# Mutating a nanobody against a clostridial diphosphokinase

The target is 2-amino-4-hydroxy-6-hydroxymethyldihydropteridine diphosphokinase, a folate biosynthesis enzyme, from Clostridia.

Target sequence: MSKSYLGLGTNIGDRIRYINEALKILNSNPNINITKKSKLYETKAWGYKEQADFLNMCIEIETSLNPYELLNACQGVEKDLNRERKIRWGPRTIDVDILFFNDIILQEENLEIPHPRIKERAFVLIPLIDLNDKLKIDNISINEYLKSLTTEEREEVKEFIGNEKSI

Starting nanobody (VHH): QVQLQESGGGLVQPGGSLRLSCAASGTLASIKIVGWYRQAPGKERELVASIYSNGNTLYAESVEGRFTISRDNVKNTLYLQMNSLKPEDTAMYYCRDLSGSSWGQGTQVTVSS

The predicted pose of the binder on its target:
Amino acid sequence: MSKSYLGLGTNIGDRIRYINEALKILNSNPNINITKKSKLYETKAWGYKEQADFLNMCIEIETSLNPYELLNACQGVEKDLNRERKIRWGPRTIDVDILFFNDIILQEENLEIPHPRIKERAFVLIPLIDLNDKLKIDNISINEYLKSLTTEEREEVKEFIGNEKSI
Amino acid sequence: QVQLQESGGGLVQPGGSLRLSCAASGTLASIKIVGWYRQAPGKERELVASIYSNGNTLYAESVEGRFTISRDNVKNTLYLQMNSLKPEDTAMYYCRDLSGSSWGQGTQVTVSS
């Protein structure tokens, strides 16, 4: 069994429902066991002000899948939930990203682990710290990467206090 | 898509200094985190130093106090000033968008008497 960390994000439609559906699909896979869930966080949408704010969380899983099989599973969730096309513009319904897979470093054209954008994204770093504040990228802790962001970037990520009974 | 090209490597004696340069083909300021990695023979690549667009820097513990990363957004050039060089600093050095997926050719630094 391998340990992996996944990032989930959505900014369209019923955001809580999409996150819950993604978790259900992942947990229905007999080779995936969700072991920890972060809090939900909300971040203001970039670009157009009429877009909904992003909801993000991270999960810790145990899996018998290898990294590429896990990628396929994550892409499968995205396909299942993004099937309804939105008009011409706007982000996808949900993103499911592999952030870590054990302690491996993988740098392939279609899969990079640790995910290359963790270091610059407070909305990933903050929920990851909920799960495991000992995680490191390039032997530097994720806490250090978070501190290196601006105060504004850190403060834009706010804990989502909604109806949490379903998460 | 900003391409980055390393230069400035060479042979230097222990205790010496070198300055590596990384020329950007586009706008360096558009890269949120840019930095230097190194790889010694038979070892894994490791992050040496990085600089955020906000000016904040991160250094590997092994080089802190000896190396200085800087960027010149007007010249579109990233620098690594390496002082008090040790044999352990011998490696191929790469500059890179820390969120990017590709690696360049790098520039060799050899610290040897």
């Amino acid at each position: 069994m391998s340990k992996s960390y996944l990032g989930l994000g959505t900014n369209i439609g019923d955001r809580i429902r999409y996150i819950n559906e993604a978790l259900k699909i992942l947990n229905s896979n007999p080779n995936i066991n969700i072991t920890k869930k972060s809090k939900l966080y909300e971040t203001k949408a970039w670009g157009y002000k009429e877009q909904a704010d992003f909801l993000n969380m991270c999960i810790e899983i145990e899996t018998s899948l290898n990294p590429y099989e896990l990628l396929n599973a994550c892409q499968g969730v995205e396909k299942d939930l993004n099937r309804e096309r939105k008009i011409r513009w706007g982000p996808r319904t949900i993103d499911v990203d592999i952030l870590f897979f054990n302690d491996i470093i993988l740098q392939e054209e279609n899969l990079e682990i640790p995910h290359p954008r963790i270091k610059e994204r407070a909305f990933v770093l903050i929920p990851l710290i909920d799960l495991n504040d000992k995680l490191k990228i390039d032997n530097i802790s994720i806490n250090e990467y978070l501190k290196s962001l601006t105060t504004e970037e850190r403060e834009e990520v706010k804990e989502f206090i909604g109806n949490e009974k379903s998460i | 898509q900003v391409q980055l090209q390393e230069s400035g490597g060479g042979l230097v004696q222990p205790g010496g200094s070198l300055r590596l340069s990384c020329a950007a083909s586009g706008t360096l300021a558009s890269i949120k985190i840019v930095g230097w990695y190194r790889q010694a023979p038979g070892k894994e690549r490791e992050l040496v130093a990085s600089i955020y667009s906000n000016g904040n820097t991160l250094y590997a513990e092994s080089v802190e106090g000896r190396f200085t990363i800087s960027r010149d957004n007007v010249k579109n050039t990233l620098y690594l000033q390496m002082n008090s060089l040790k044999p352990e600093d011998t490696a191929m050095y790469y500059c890179r968008d820390l969120s990017g997926s590709s690696w360049g050719q790098g520039t060799q630094v050899t610290v040897s008497s």

The site is built largely from loops and helices. The target's loops supply P116, R117, K119, E120, D138, I140, L149 and T150, its helices add E144, Y145, K147, S148 and E153, and Q107 and E112 lie in strands. This surface mixes charges of both signs with a few hydrophobic side chains.

All structures and binding outcomes here come from computation, and none has been measured. Each design is made from the running best and compared with it. Residues are numbered sequentially along each chain, not by an antibody scheme.

## 1. I33Y

I33Y, in the binder's CDR1, scores below the starting design. It exchanges a compact aliphatic side chain for a larger aromatic one with a hydroxyl. The model cannot place either nanobody on the target with confidence, so there are no dependable contacts to explain the drop.

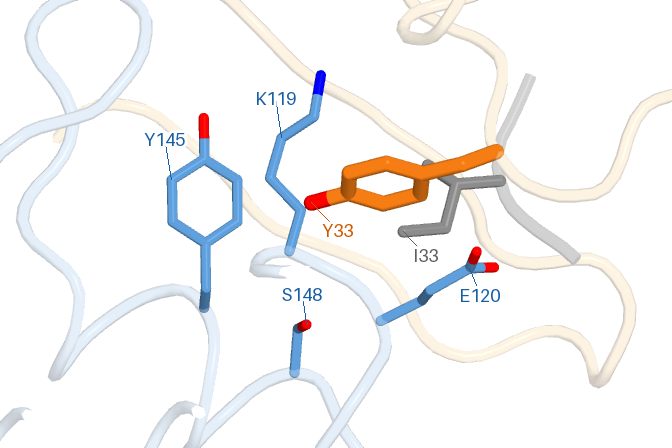
I33Y, with the old side chain in gray, the new one in orange, and target residues K119, E120, Y145 and S148 in blue. Each close-up shows one of several predicted models, with close polar atoms joined by dashes; a bond that most other predictions lack is treated as absent in the text.

## 2. K32N

With K32N, one position earlier in CDR1, predicted affinity falls. Asparagine is still polar but lacks lysine's reach and positive charge. Either loss could matter, although the binding orientation is too uncertain to tell.

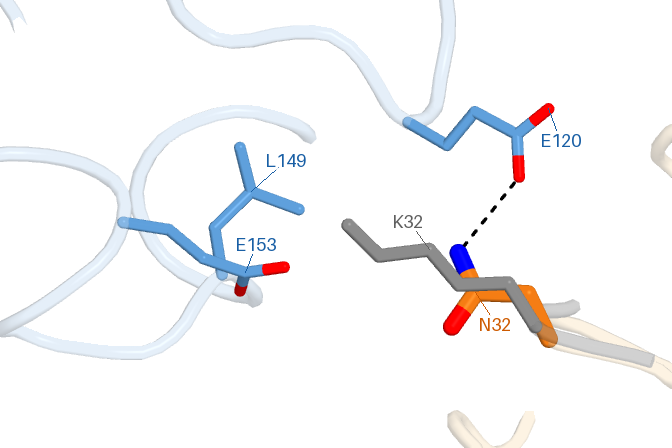
K32N, shown with target residues E120, L149 and E153.

## 3. Y52W

The CDR2 mutation Y52W underperforms the start in silico. Tryptophan keeps the position aromatic while enlarging the ring system and removing the hydroxyl. Neither version docks reliably, so a poorer fit for the bigger ring is only a guess.

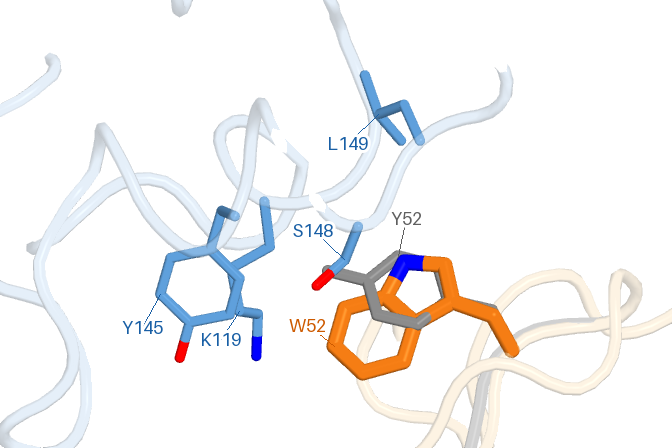
Y52W, with K119, Y145, S148 and L149 of the target.

## 4. K32H

K32H makes the nanobody less likely to bind, by the model. Histidine is shorter than lysine and mostly uncharged at neutral pH. Together with K32N, this suggests that length or charge is useful at this CDR1 position, though there is no trustworthy complex to confirm it.

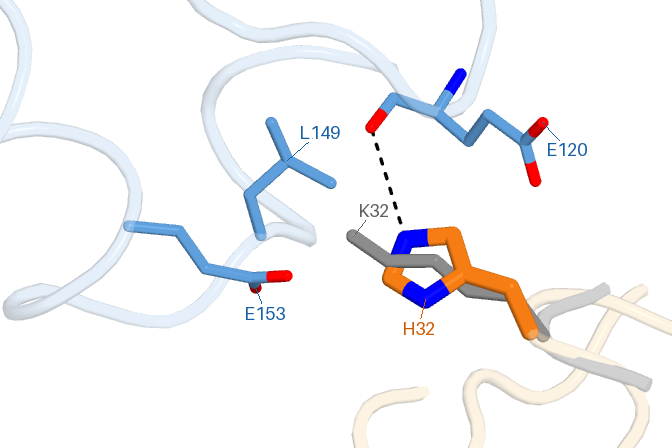
K32H, drawn with target residues E120, L149 and E153.

## 5. L58K

L58K, in CDR2, scores below the starting sequence. A branched hydrophobic side chain becomes a flexible, charged one, which would be costly to bury. The binder's placement is unresolved before and after, so contacts cannot show whether that is the cause.

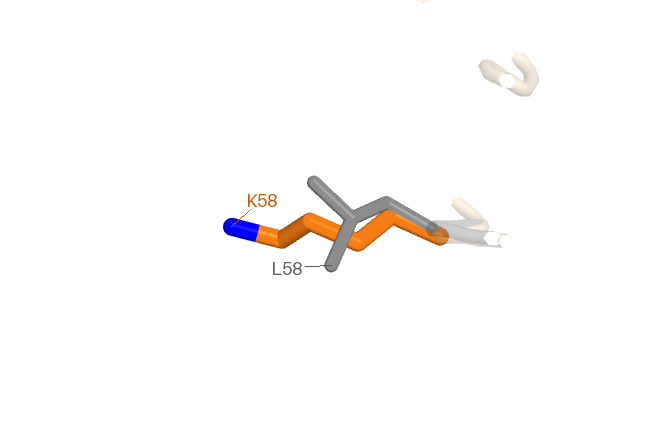
L58K, with the old binder laid onto the new pose and no target residue close enough to draw.

## 6. L58M

Predicted affinity falls with L58M. Methionine is hydrophobic, so charge alone cannot account for both results at this position. Lysine and methionine are both unbranched and flexible, which may point to a preference for leucine's shape, but the docking remains uncertain.

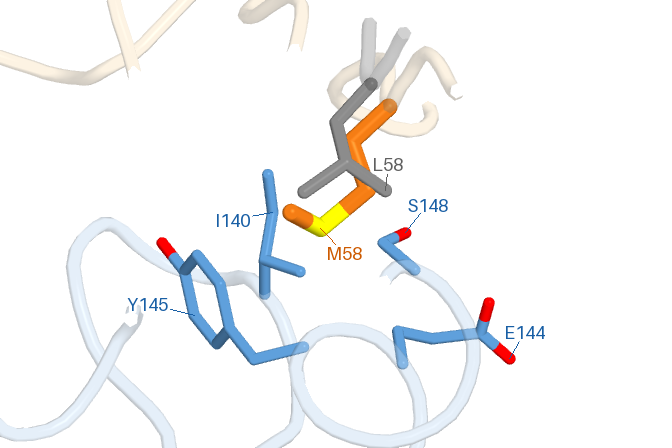
L58M, with target residues I140, E144, Y145 and S148.

## 7. S99R

In CDR3, S99R underperforms in silico, and the starting design remains the running best. Arginine puts considerable bulk and a positive charge where there was only a small hydroxyl side chain. With no reliable complex for either sequence, the loss cannot be traced to a particular contact.

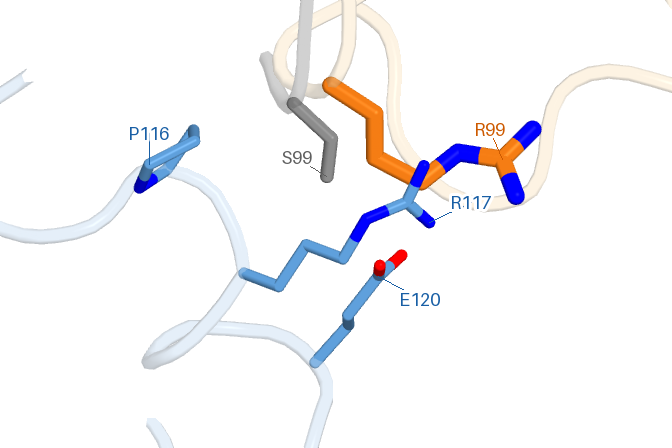
S99R, shown with the target's P116, R117 and E120.

## 8. T57A

T57A, in CDR2, scores far above the start and becomes the running best. The model now settles on a binding orientation, yet the binder's A57 has no consistent contact with the target, so its own contacts do not explain the gain.

The effect is presumably indirect. Threonine is branched at its beta carbon and carries a hydroxyl, and trimming it to alanine may let CDR2 take a shape that presents the neighboring residues better. In this complex, the binder's Y52, N54 and L58 all touch the target.

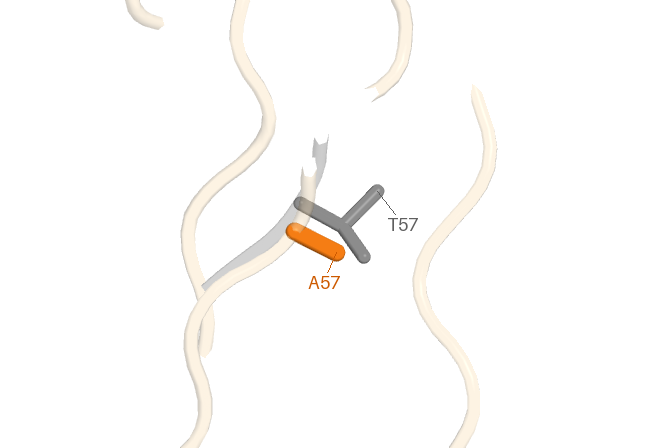
T57A, with no target residue near enough to be drawn.

## 9. Y52L

Adding Y52L to the T57A design makes predicted affinity fall sharply. The binder's Y52 hydrogen-bonds to the backbone of target K119 and rests against target S148 and L149. With leucine there, the model no longer finds a dependable orientation.

Leucine offers hydrophobic surface, but it has no flat ring and its side chain cannot form a hydrogen bond. Tyrosine probably suits this spot because it can tie together two separate stretches of the target chain.

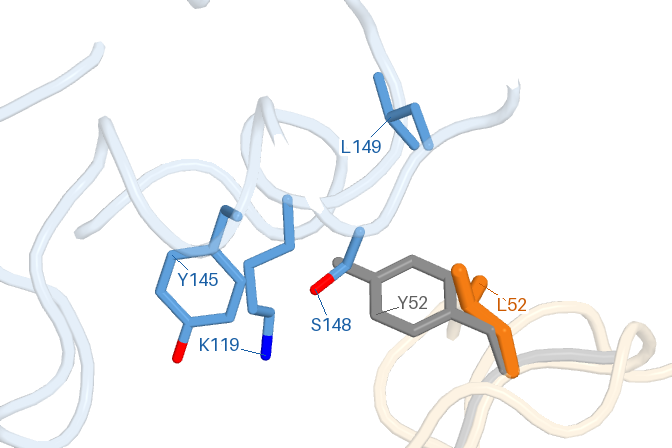
The Y52L variant laid onto the earlier design's pose, with target residues K119, Y145, S148 and L149.

## 10. L58P

L58P scores far below the running best. The binder's L58 lies against target I140 and Y145, a hydrophobic patch well suited to leucine, whereas the proline variant cannot be placed with confidence. Proline has less reach, restricts the backbone and removes an amide hydrogen. It may both give up the patch and distort the end of CDR2.

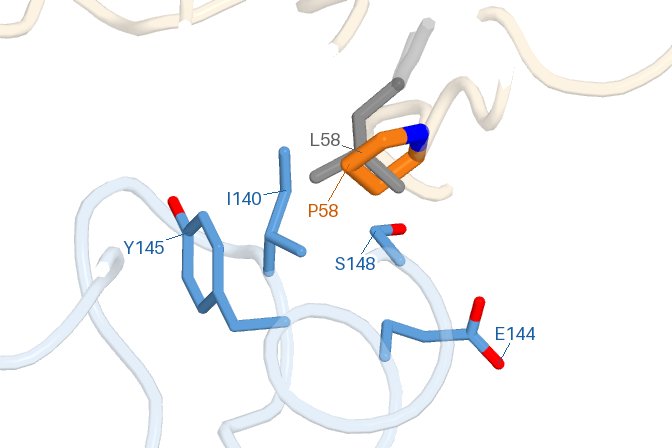
L58P, with I140, E144, Y145 and S148 of the target.

## 11. S99A

With S99A, predicted affinity rises, and the running best becomes T57A+S99A. The binder's S99 forms a hydrogen bond to target E120. Alanine gives that up and sits against target R117.

An exposed hydrogen bond often contributes little because water competes for both partners, so a methyl group against the arginine may be the better trade. This reading also fits S99R, which would bring a bulky positive side chain close to R117, although that mutation was made without T57A.

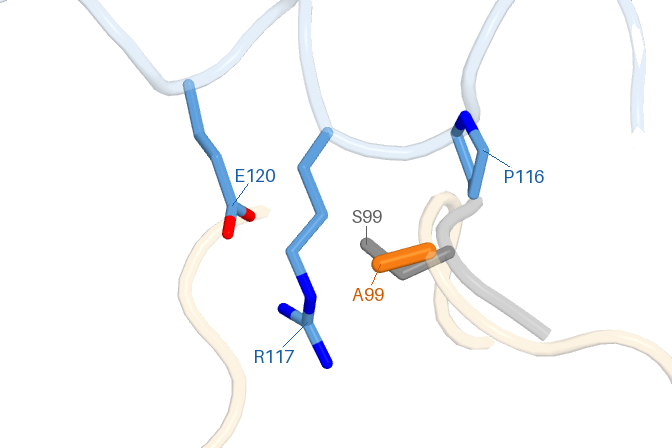
S99A, drawn with target residues P116, R117 and E120.

## 12. L98Y

L98Y, in CDR3, underperforms the running best in silico by a wide margin. The binder's L98 leans on target K119 and hydrogen-bonds to it through its own backbone. Tyrosine still touches K119 but loses that bond, and it now both contacts target P116 and hydrogen-bonds to the P116 backbone.

The changes spread to other binder residues: framework Y37 gains a hydrogen bond to K119, while A99 loses its contact with target R117. The larger ring plausibly pushes CDR3 out of a better arrangement, at a cost that the new hydrogen bonds do not repay.

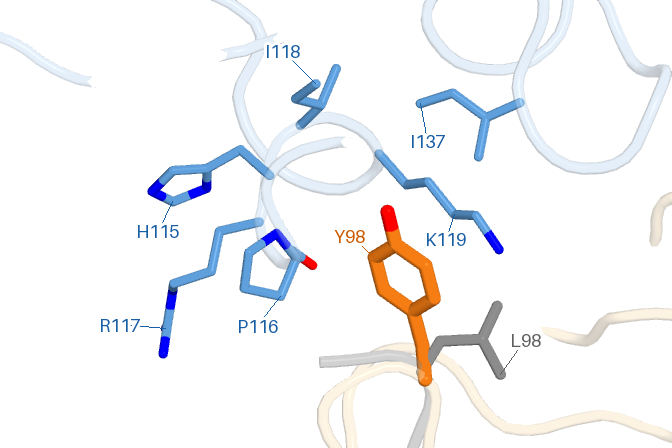
L98Y, with target residues H115, P116, R117, I118, K119 and I137.

## 13. N54G

By the model, N54G leaves the nanobody much less likely to bind. In CDR2, N54 hydrogen-bonds to the backbone of target S148 and touches target T150. Glycine removes the side chain altogether, and the complex becomes uncertain. The loss of a short polar anchor could be responsible, as could the added flexibility of the loop, and this design cannot separate the two.

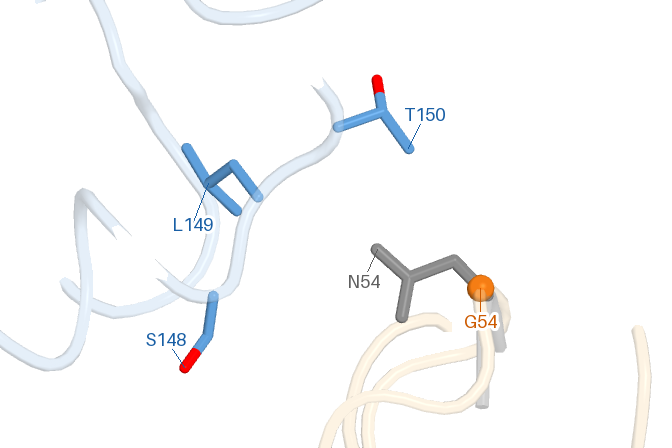
N54G, shown with target residues S148, L149 and T150.

## 14. I33L

I33L outperforms T57A+S99A in silico and is carried forward in the running best. The binder's I33 touches both K119 and E120 of the target, while leucine keeps only the K119 contact. Elsewhere, the binder's D97 now comes close to target E120, a normally unfavorable pairing of negative charges.

These contacts do not account for the improvement. Moving the branch point one carbon outward may give a more comfortable fit against K119 or within CDR1. Alongside I33Y, the result suggests a position that is sensitive to shape and suits a medium-sized aliphatic side chain.

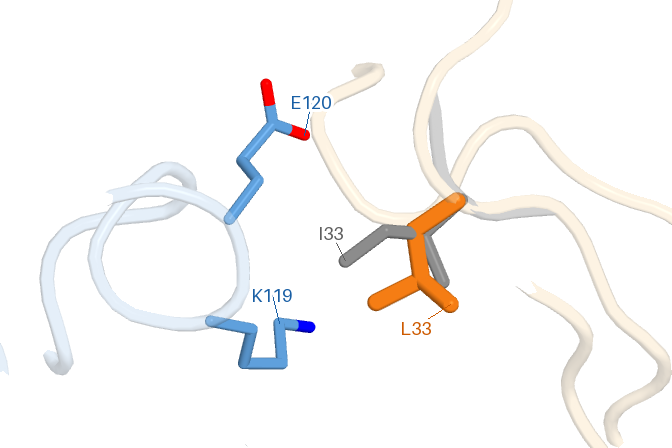
I33L, with the target's K119 and E120.

## 15. Y52M

Y52M scores far below the running best. Tyrosine supplies the hydrogen bond to the target's K119 backbone and the contacts with S148 and L149, and with methionine the binder has no well-defined placement. Methionine is long and hydrophobic but has neither ring nor hydroxyl. Since tryptophan and leucine also do worse than tyrosine, the likely requirement is a ring of this size with a polar tip.

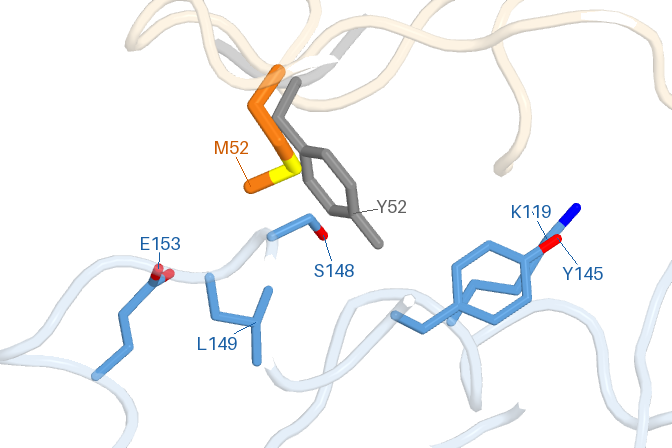
Y52M, drawn with target residues K119, Y145, S148, L149 and E153.

## 16. L58G

Predicted affinity falls steeply with L58G. Glycine has no side chain to replace leucine's against target I140 and Y145, and the model loses confidence in how the two proteins meet. Taken with the lysine, methionine and proline variants, this suggests that the patch favors leucine's combination of size, branching and hydrophobicity.

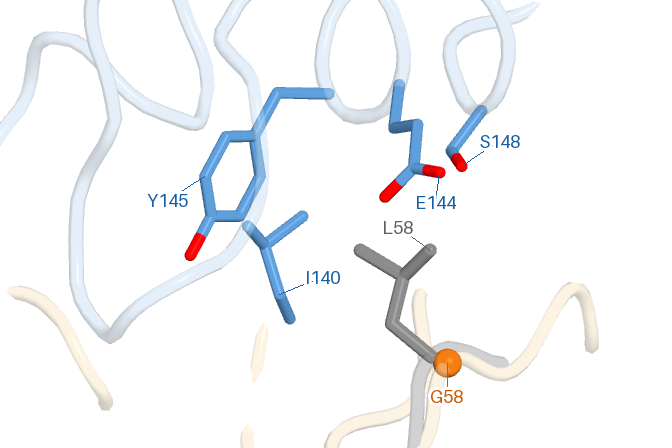
The L58G variant laid onto the earlier design's pose, with target residues I140, E144, Y145 and S148.

## The final design and what the predictions favor

The best design overall is I33L+T57A+S99A. It scores far above the start, and its interface is predicted with confidence.

Final sequence: QVQLQESGGGLVQPGGSLRLSCAASGTLASIKLVGWYRQAPGKERELVASIYSNGNALYAESVEGRFTISRDNVKNTLYLQMNSLKPEDTAMYYCRDLAGSSWGQGTQVTVSS

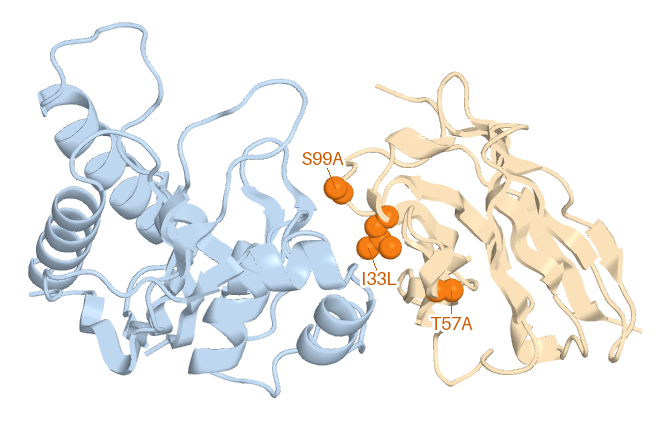
The whole final complex, with the target in pale blue, the binder in pale orange, and the side chains changed by I33L+T57A+S99A as orange spheres.

Much of the modelled interface rests on CDR2. The predictions favor tyrosine at binder position 52 to link the target's K119 backbone with S148 and L149, asparagine at 54 to bond to the S148 backbone, and leucine at 58 to cover I140 and Y145. They also strongly favor alanine over threonine at 57, even though it makes no steady contact.

Around target K119 and R117, the preference is for modest nonpolar side chains: leucine at binder positions 33 and 98, and alanine at 99. Lysine is favored at 32, where it touches target E120 and forms a salt bridge with E153, which may explain why asparagine and histidine do worse.

Some contacts are untested by mutation. The binder's N56 touches target S148 and hydrogen-bonds to its backbone, while framework Y37 and L47 meet target D138, with Y37 adding a hydrogen bond. Whether moving the charge of binder D97 away from target E120 would help also remains open.

The predictions argue against replacing the binder's Y52 or L58, even with other hydrophobic residues, and against removing the side chain at 54 or the charge at 32. They also disfavor tyrosine at 33 or 98 and arginine at 99. For this target, they favor a binder that keeps its CDR2 anchors and meets R117 and K119 with compact aliphatic side chains.